# A minibinder against the helical face of a DUF2795 protein

A glutamate, offering both its carboxylate and its backbone for hydrogen bonds, stood beside a small hydrophobic patch on the target, a DUF2795 domain-containing protein from Micromonosporaceae.

Target sequence: MPAITRTELLTHVEAAFADGPASRDRLLAYAVGSHARPEVVAVLERLPDKPYSTIRDLWYDLPDVPVTA

Starting minibinder, 83 residues: MSEKEKKKLFFFFRVFRTFKRLFRFLVKNKEKDAEEILEYYHENVAESIEEEFDEEDKKEMHEFAKKVYEFFMKRLREEFAKQ

The two are predicted to dock like this:
């Protein structure tokens, strides 16, 4: 199974920010709703329960996820 | 407790927790695609079971996942029926 990347994660969650900040649970719902594979969902499950103002704020809590494979 | 039993317990709690988080979000925000989202997560869990567990445990884990899914789907439908 390929390692997840920020690019893959972004394809699943970018829409969650369309109307402003996104919570962990909003990110989870958008990822599941876009058919994210289990490894993507598992990464999002690890996030603290806080609002993420932008995609960049998300990366601070996911430093181990690379931009590309 | 054996490593195999620990794996099943951790998987059980993780799946239940994620269903609960999705359920709360979907009800709070009155998401129009809420049932599809729970259904897709159930499929996601089924895929994880096929990848993570041997044949001895798969039937049990699929039965567990189905029961959790049905519990939250029933609750979701009840909440949406309240208006």
């Amino acid at each position: 199974m390929p390692a997840i990347t920020r690019t893959e994660l972004l394809t699943h969650v970018e829409a969650a920010f369309a109307d402003g900040p996104a919570s962990r649970d909003r990110l989870l719902a958008y990822a599941v709703g876009s058919h994210a594979r289990p490894e993507v969902v598992a990464v999002l499950e690890r996030l603290p329960d806080k609002p993420y103002s932008t995609i960049r704020d998300l990366w601070y809590d996911l430093p181990d996820v690379p931009v590309t494979a | 407790m054996s490593e195999k039993e620990k794996k099943k317990l951790f998987f059980f709690f993780r799946v239940f927790r994620t269903f609960k988080r999705l359920f709360r979000f979907l009800v709070k925000n009155k998401e129009k695609d809420a049932e599809e989202i729970l259904e897709y997560y159930h499929e996601n869990v089924a895929e994880s079971i096929e990848e993570e567990f041997d044949e001895e445990d798969k039937k049990e884990m699929h039965e567990f996942a189905k029961k959790v899914y049905e519990f939250f789907m029933k609750r979701l439908r009840e909440e949406f029926a309240k208006q």

All structures and outcomes here were computed, and none was measured in an experiment.

That glutamate, target E45, was hydrogen-bonded by binder T18, R21 and Y41. The binder's first helix also lay against target R24, D25, R26, L28, A29 and V32, while its second ran from target V32 past the H35 loop to P38. Every edit was on the binder, and each mutant was built from and compared with the working design, the best up to that point.

## Helix 1 and the patch around target A29

The first mutant was F25→L/I37→F. Binder F25 had rested on target D25, R26 and A29, and I37, in helix 2, on target V32. The predicted effect on affinity was severely detrimental. No reliable pose emerged. Losing the ring at 25 or adding bulk at 37 could each have spoiled the fit.

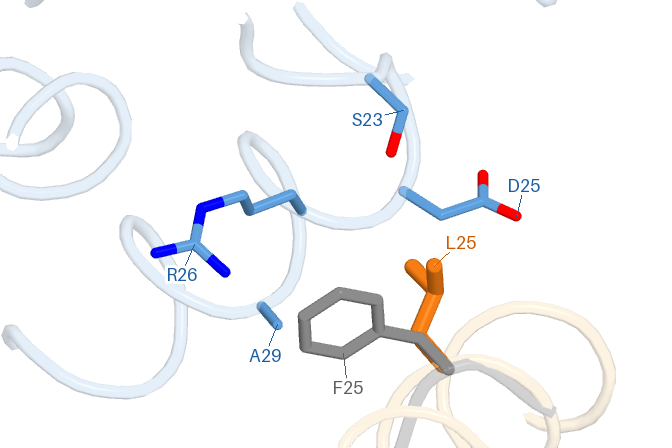
F25→L laid onto the earlier pose, with the old side chain gray, the new one orange, and target S23, D25, R26 and A29 blue. Only one of the repeated predictions is pictured each time, with dashes for its possible hydrogen bonds; the text counts only contacts that most of the models share.

R21→Y replaced an arginine that lay against target R24, D25 and L28 and hydrogen-bonded to the E45 backbone. The modelled consequence was greatly weakened binding. The mutant could not be placed with confidence. Arginine's reach and hydrogen bonding probably outweighed the cost of sitting near the like charge of target R24.

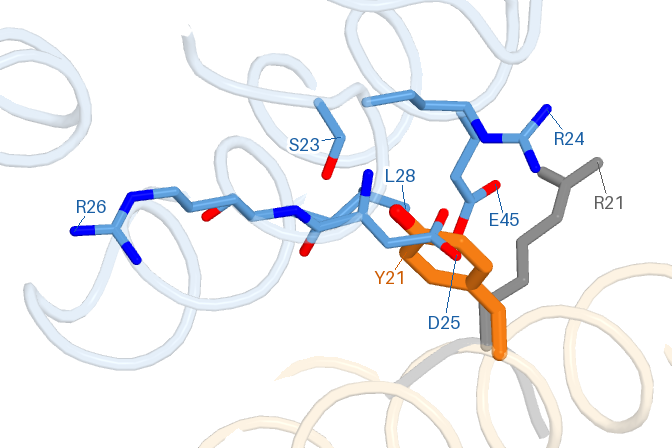
R21→Y overlaid on the earlier pose, near target R24, D25, L28 and E45.

R17→W/F25→L changed a helix 1 arginine that only grazed target E45, along with the ring over target D25, R26 and A29. Predicted binding went sharply downward. No dependable complex formed. Sharing F25→L with the first mutant made that edit a suspect, though it was never tested alone.

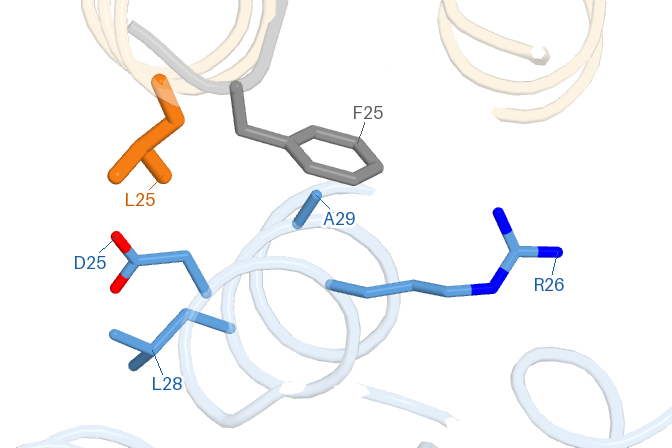
F25→L beside target D25, R26, L28 and A29.

L22→Q put an amide where leucine had nestled among target L28, A29 and V32. The expected effect on affinity was strongly detrimental. The binding mode became uncertain, plausibly because these nonpolar side chains offered a buried amide no hydrogen-bond partner.

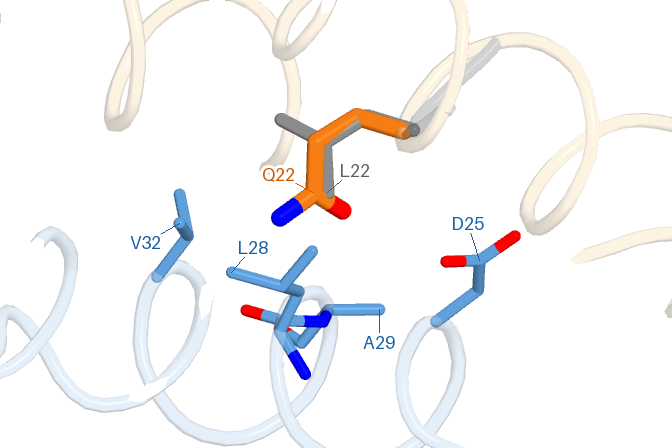
L22→Q superposed on the earlier pose, among target D25, L28, A29 and V32.

## Helix 2 at target P38

E47→N shortened and neutralized a side chain that leaned on target P38. The computed consequence was much weaker binding. N47 scarcely reached the proline, and binder R21 lost its bond to the target E45 backbone. Binder R14 gained a salt bridge to target E45 and Y40 a contact with target V32, apparently without making up the loss.

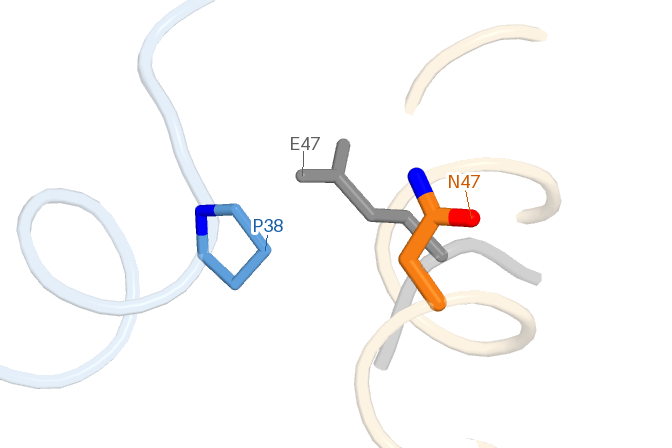
E47→N next to target P38.

N44→H exchanged an asparagine that hydrogen-bonded to the target A36 backbone and touched P38. Binding was predicted to fall steeply. No convincing pose remained, and the larger imidazole may have been unable to reproduce the amide's bond geometry.

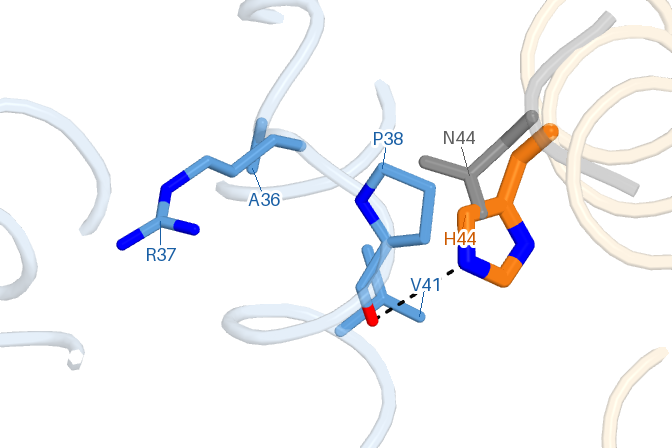
N44→H with target A36, R37, P38 and V41.

## The flanks at target R24 and H35

R21→Y/Y40→S altered both flanks. Binder R21 had spanned target R24, D25, L28 and E45, while Y40 had covered target G33 and H35 and hydrogen-bonded to the histidine. The predicted effect on affinity was highly detrimental. Y21 kept only target R24 and D25, whereas S40 touched target V32 and bonded to its backbone and to H35. Since R21→Y had been costly alone, the serine's share was unclear.

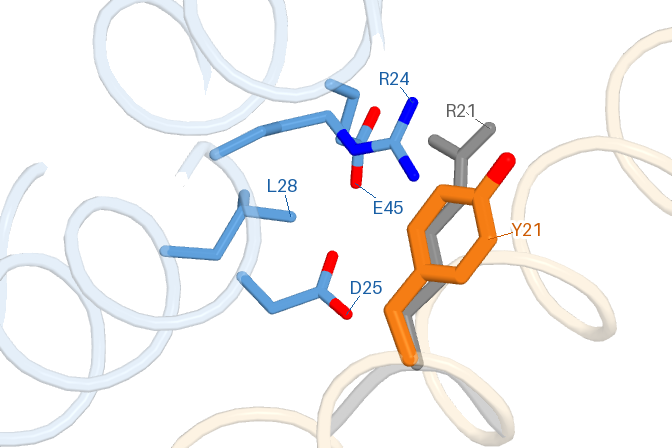
R21→Y facing target R24, D25, L28 and E45.

D33→R/Y40→L changed a binder loop aspartate with no lasting target contact and the tyrosine on target G33 and H35. The modelled consequence was greatly strengthened binding, and this became the working design. R33 lay against target G33 and hydrogen-bonded to its backbone. L40 covered target V32, G33 and H35, while binder L22 left V32. The new backbone bond, the aliphatic packing or both could have been responsible.

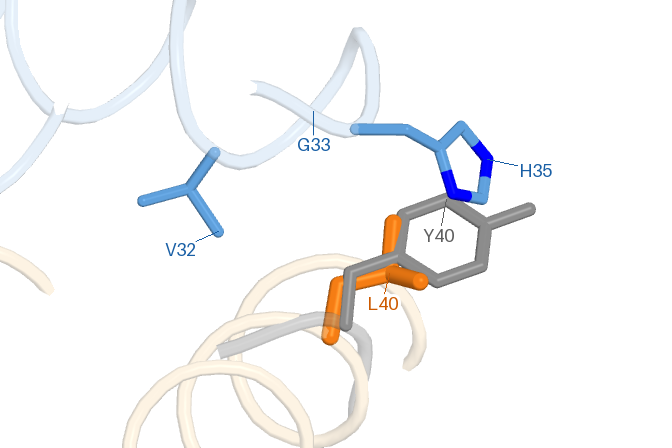
Y40→L against target V32, G33 and H35.

## Helix 1 outside the contact surface

F16→E replaced a phenylalanine that had no persistent contact with the target. Predicted binding moved upward, and the edit joined D33→R/Y40→L in the working design. E16 made no steady contact either, so the interface did not explain the gain. A glutamate may simply have suited this lysine- and arginine-rich helix better.

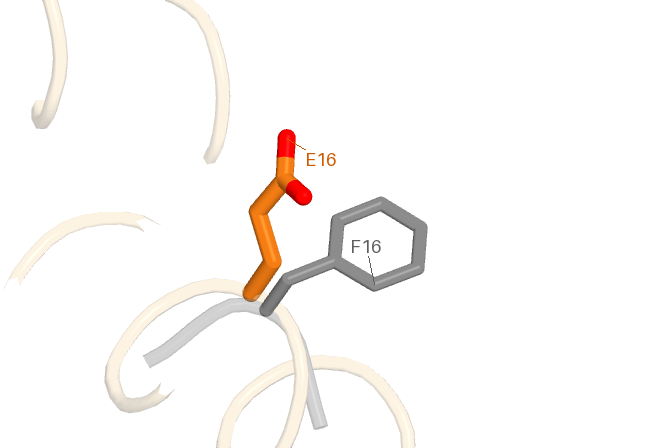
F16→E, with no target residue close enough to draw.

## Contacts along both helices

N44→Y put a large ring in place of the amide that met the target A36 backbone and P38. The computed effect on affinity was heavily detrimental. Y44 lay on target P38 and V41 but lacked the backbone bond, suggesting that extra nonpolar contact was a poor substitute for it.

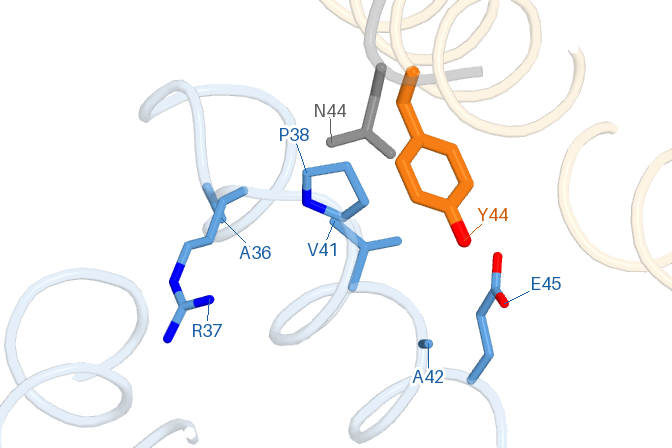
N44→Y near target A36, R37, P38 and V41.

In R21→V/I37→W, the arginine had touched target R24 and D25 and bonded to the E45 backbone, and the isoleucine had touched target V32. The expected consequence was far weaker binding. V21 reached only target D25, and W37 sat on target A29 and G33. Binder F25 traded target D25 and R26 for Y30, and L22 traded target L28 for V32. Either edit might have driven this rearrangement.

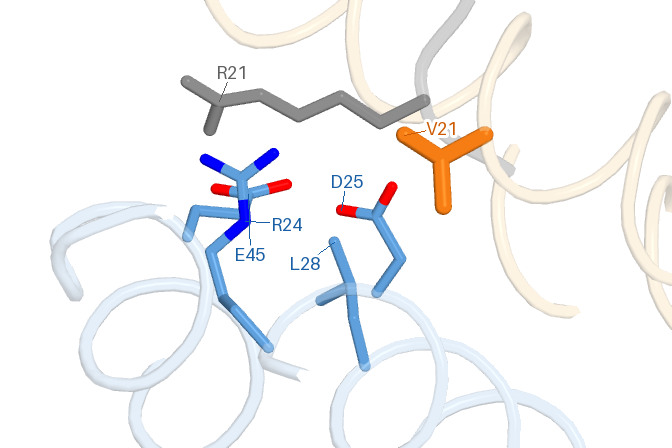
R21→V with target R24, D25, L28 and E45.

R21→Q/S48→F changed the same arginine and a helix 2 serine that just brushed target P38. The predicted direction for binding was downward. Q21 hydrogen-bonded to target R24 but gave up D25 and the E45 backbone. F48 settled on target P38, and binder Y41 and N44 reached target V41. These additions may have cushioned the loss of the arginine, although binder R17 now approached the like charge of target R24.

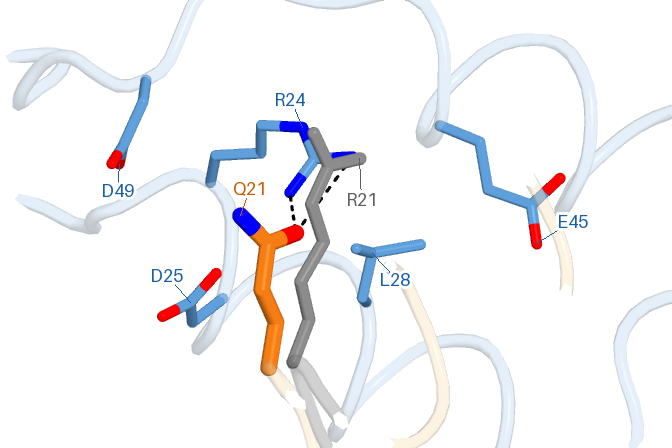
R21→Q among target R24, D25, L28, E45 and D49.

F25→K swapped the ring over target D25, R26 and A29 for a flexible cation. The modelled effect on affinity was severely detrimental. No trustworthy pose was found. Despite the nearby aspartate, this surface seemed to call for a flat hydrophobic group more than a countercharge.

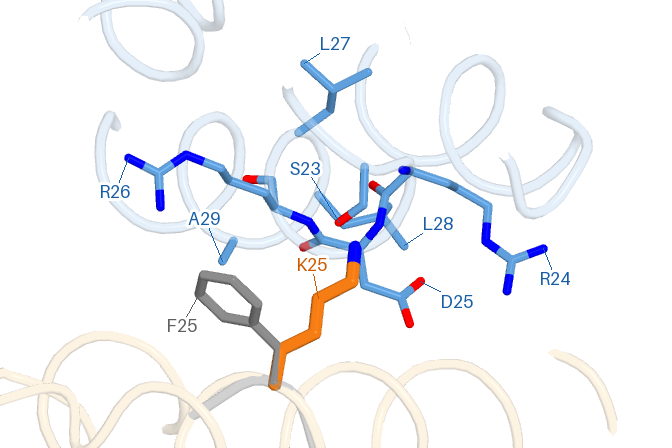
F25→K laid onto the earlier pose, near target R24, D25, R26 and A29.

Y41→H shortened a helix 2 residue that rested on target V32 and hydrogen-bonded to E45. The predicted consequence was greatly weakened binding. The complex was left ill defined, perhaps because histidine was too short to bridge the valine and the glutamate.

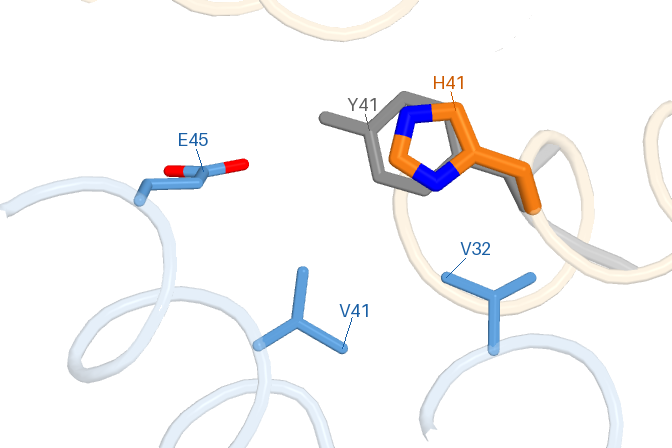
Y41→H overlaid on the earlier pose, with target V32, V41 and E45.

L40→R/N44→Y replaced the leucine across target V32, G33 and H35 and the asparagine at target A36 and P38. Computed binding dropped sharply. The binder had no settled placement. N44→Y had already been damaging alone, so little could be concluded about arginine at 40.

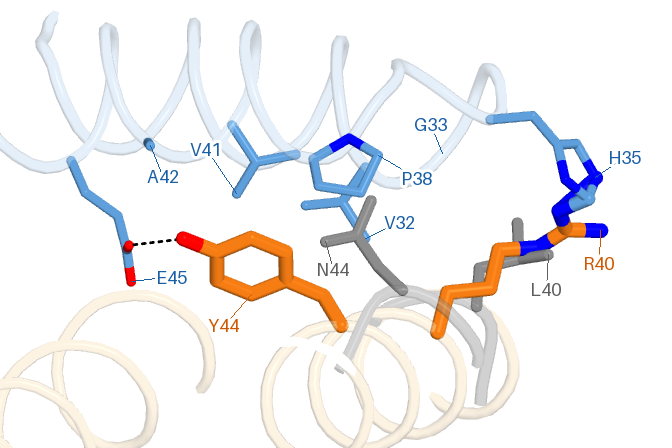
L40→R/N44→Y along target V32, G33, H35, P38 and V41.

T18→R/N44→S edited two hydrogen-bonding residues, the helix 1 threonine at target E45 and the asparagine at the target A36 backbone. The expected effect on affinity was strongly detrimental. Without a credible pose, the cause stayed open: arginine may have crowded the threonine's space, or serine fallen short of the loop.

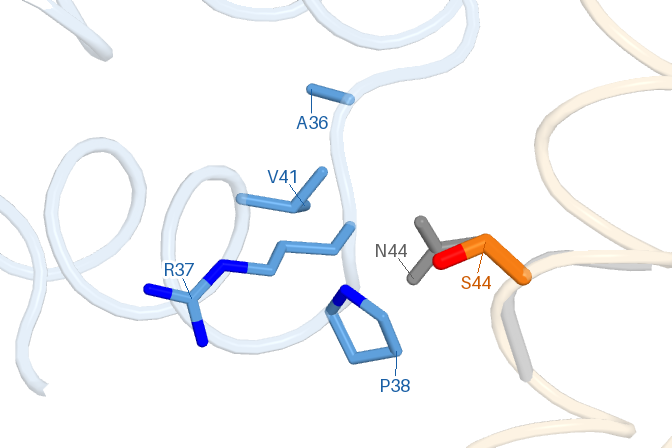
N44→S superposed on the earlier pose, beside target A36, R37, P38 and V41.

F25→W/I37→P enlarged the ring on target D25, R26 and A29 and replaced the isoleucine on target V32. The modelled consequence was much weaker binding. The binder adopted a different pose, with W25 on target D25, L28, A29 and V32, and P37 on target A29 and Y30. Proline could have distorted helix 2, and the indole could have forced a shift.

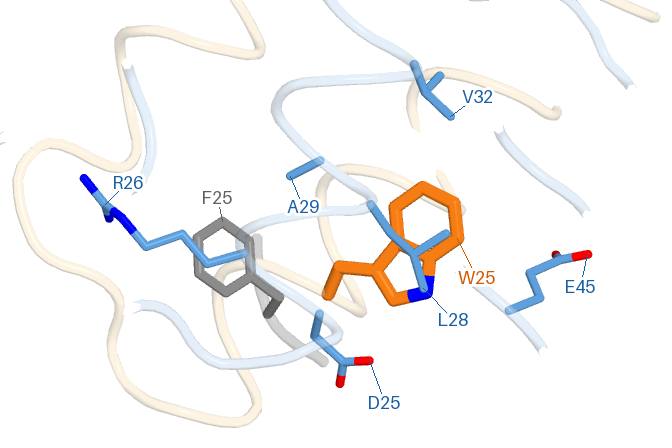
F25→W against target D25, R26, L28, A29 and V32.

Y41→Q removed the phenol linking target V32 and E45. Predicted binding moved downward. Q41 still touched the valine but made no bond to the glutamate, and binder T18 lost its packing there, although R17 gained some. The penalty was milder than with histidine, possibly because flexible glutamine preserved part of tyrosine's role.

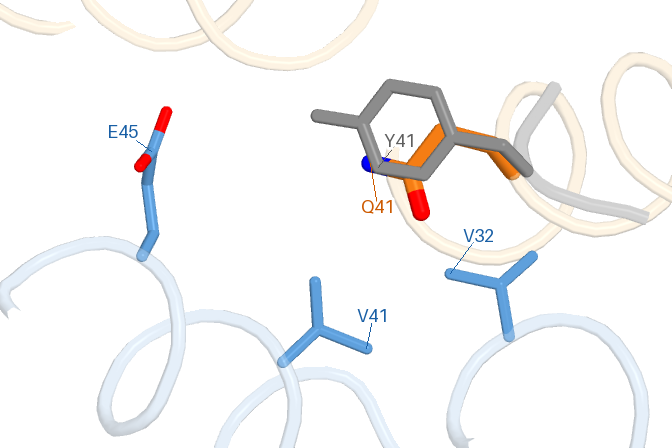
Y41→Q near target V32, V41 and E45.

## Other phenylalanines of helix 1

F12→K/F23→Y changed two residues that made no regular contact with the target. Essentially no effect on affinity was predicted, and the edits were not carried forward. Neither new side chain engaged the target, which probably explained the tolerance, though binder Y41 picked up a contact with target V41.

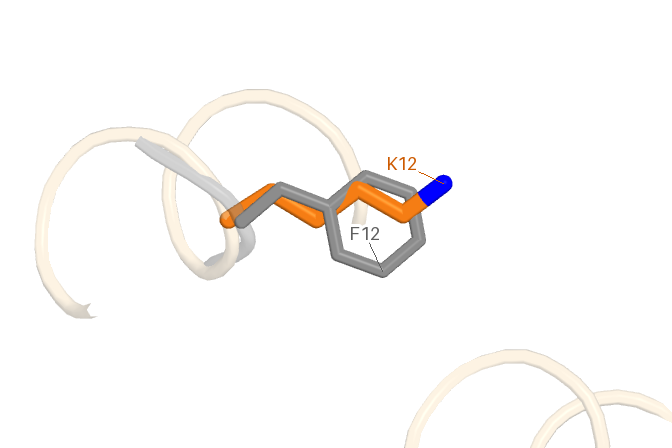
F12→K, with no target residue near enough to show.

## The whole interface

The best design overall carried F16→E/D33→R/Y40→L and was predicted to bind far better than the start, with a confidently modelled interface.

Final sequence: MSEKEKKKLFFFFRVERTFKRLFRFLVKNKEKRAEEILELYHENVAESIEEEFDEEDKKEMHEFAKKVYEFFMKRLREEFAKQ

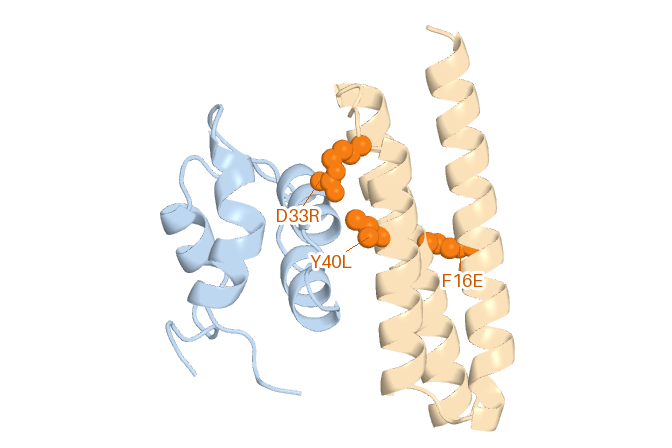
The final complex, with the target pale blue, the binder pale orange and the side chains that differ from the start as orange spheres.

The predictions favored a hydrophobic center of well-matched size: binder L22 on target L28 and A29, F25 over target D25, R26 and A29, and I37 on target V32. At target G33 and H35, they preferred the binder pair R33 and L40, which supplied a backbone hydrogen bond and aliphatic packing. Away from the interface, glutamate was preferred to phenylalanine at binder position 16.

Around the center, they favored polar side chains of the appropriate reach. Target E45 took hydrogen bonds from binder T18 and Y41, a salt bridge from R14 and a backbone bond from R21. Binder N44 offered a compact amide to the target A36 backbone, and E47 was long enough to rest on target P38.

The changes to avoid, by these predictions, were polar or charged residues at binder positions 22 and 25, rings at 21 and 44, and shorter side chains at 41 and 47. Aromatics or proline at 37 also fared poorly, though only ever alongside other edits.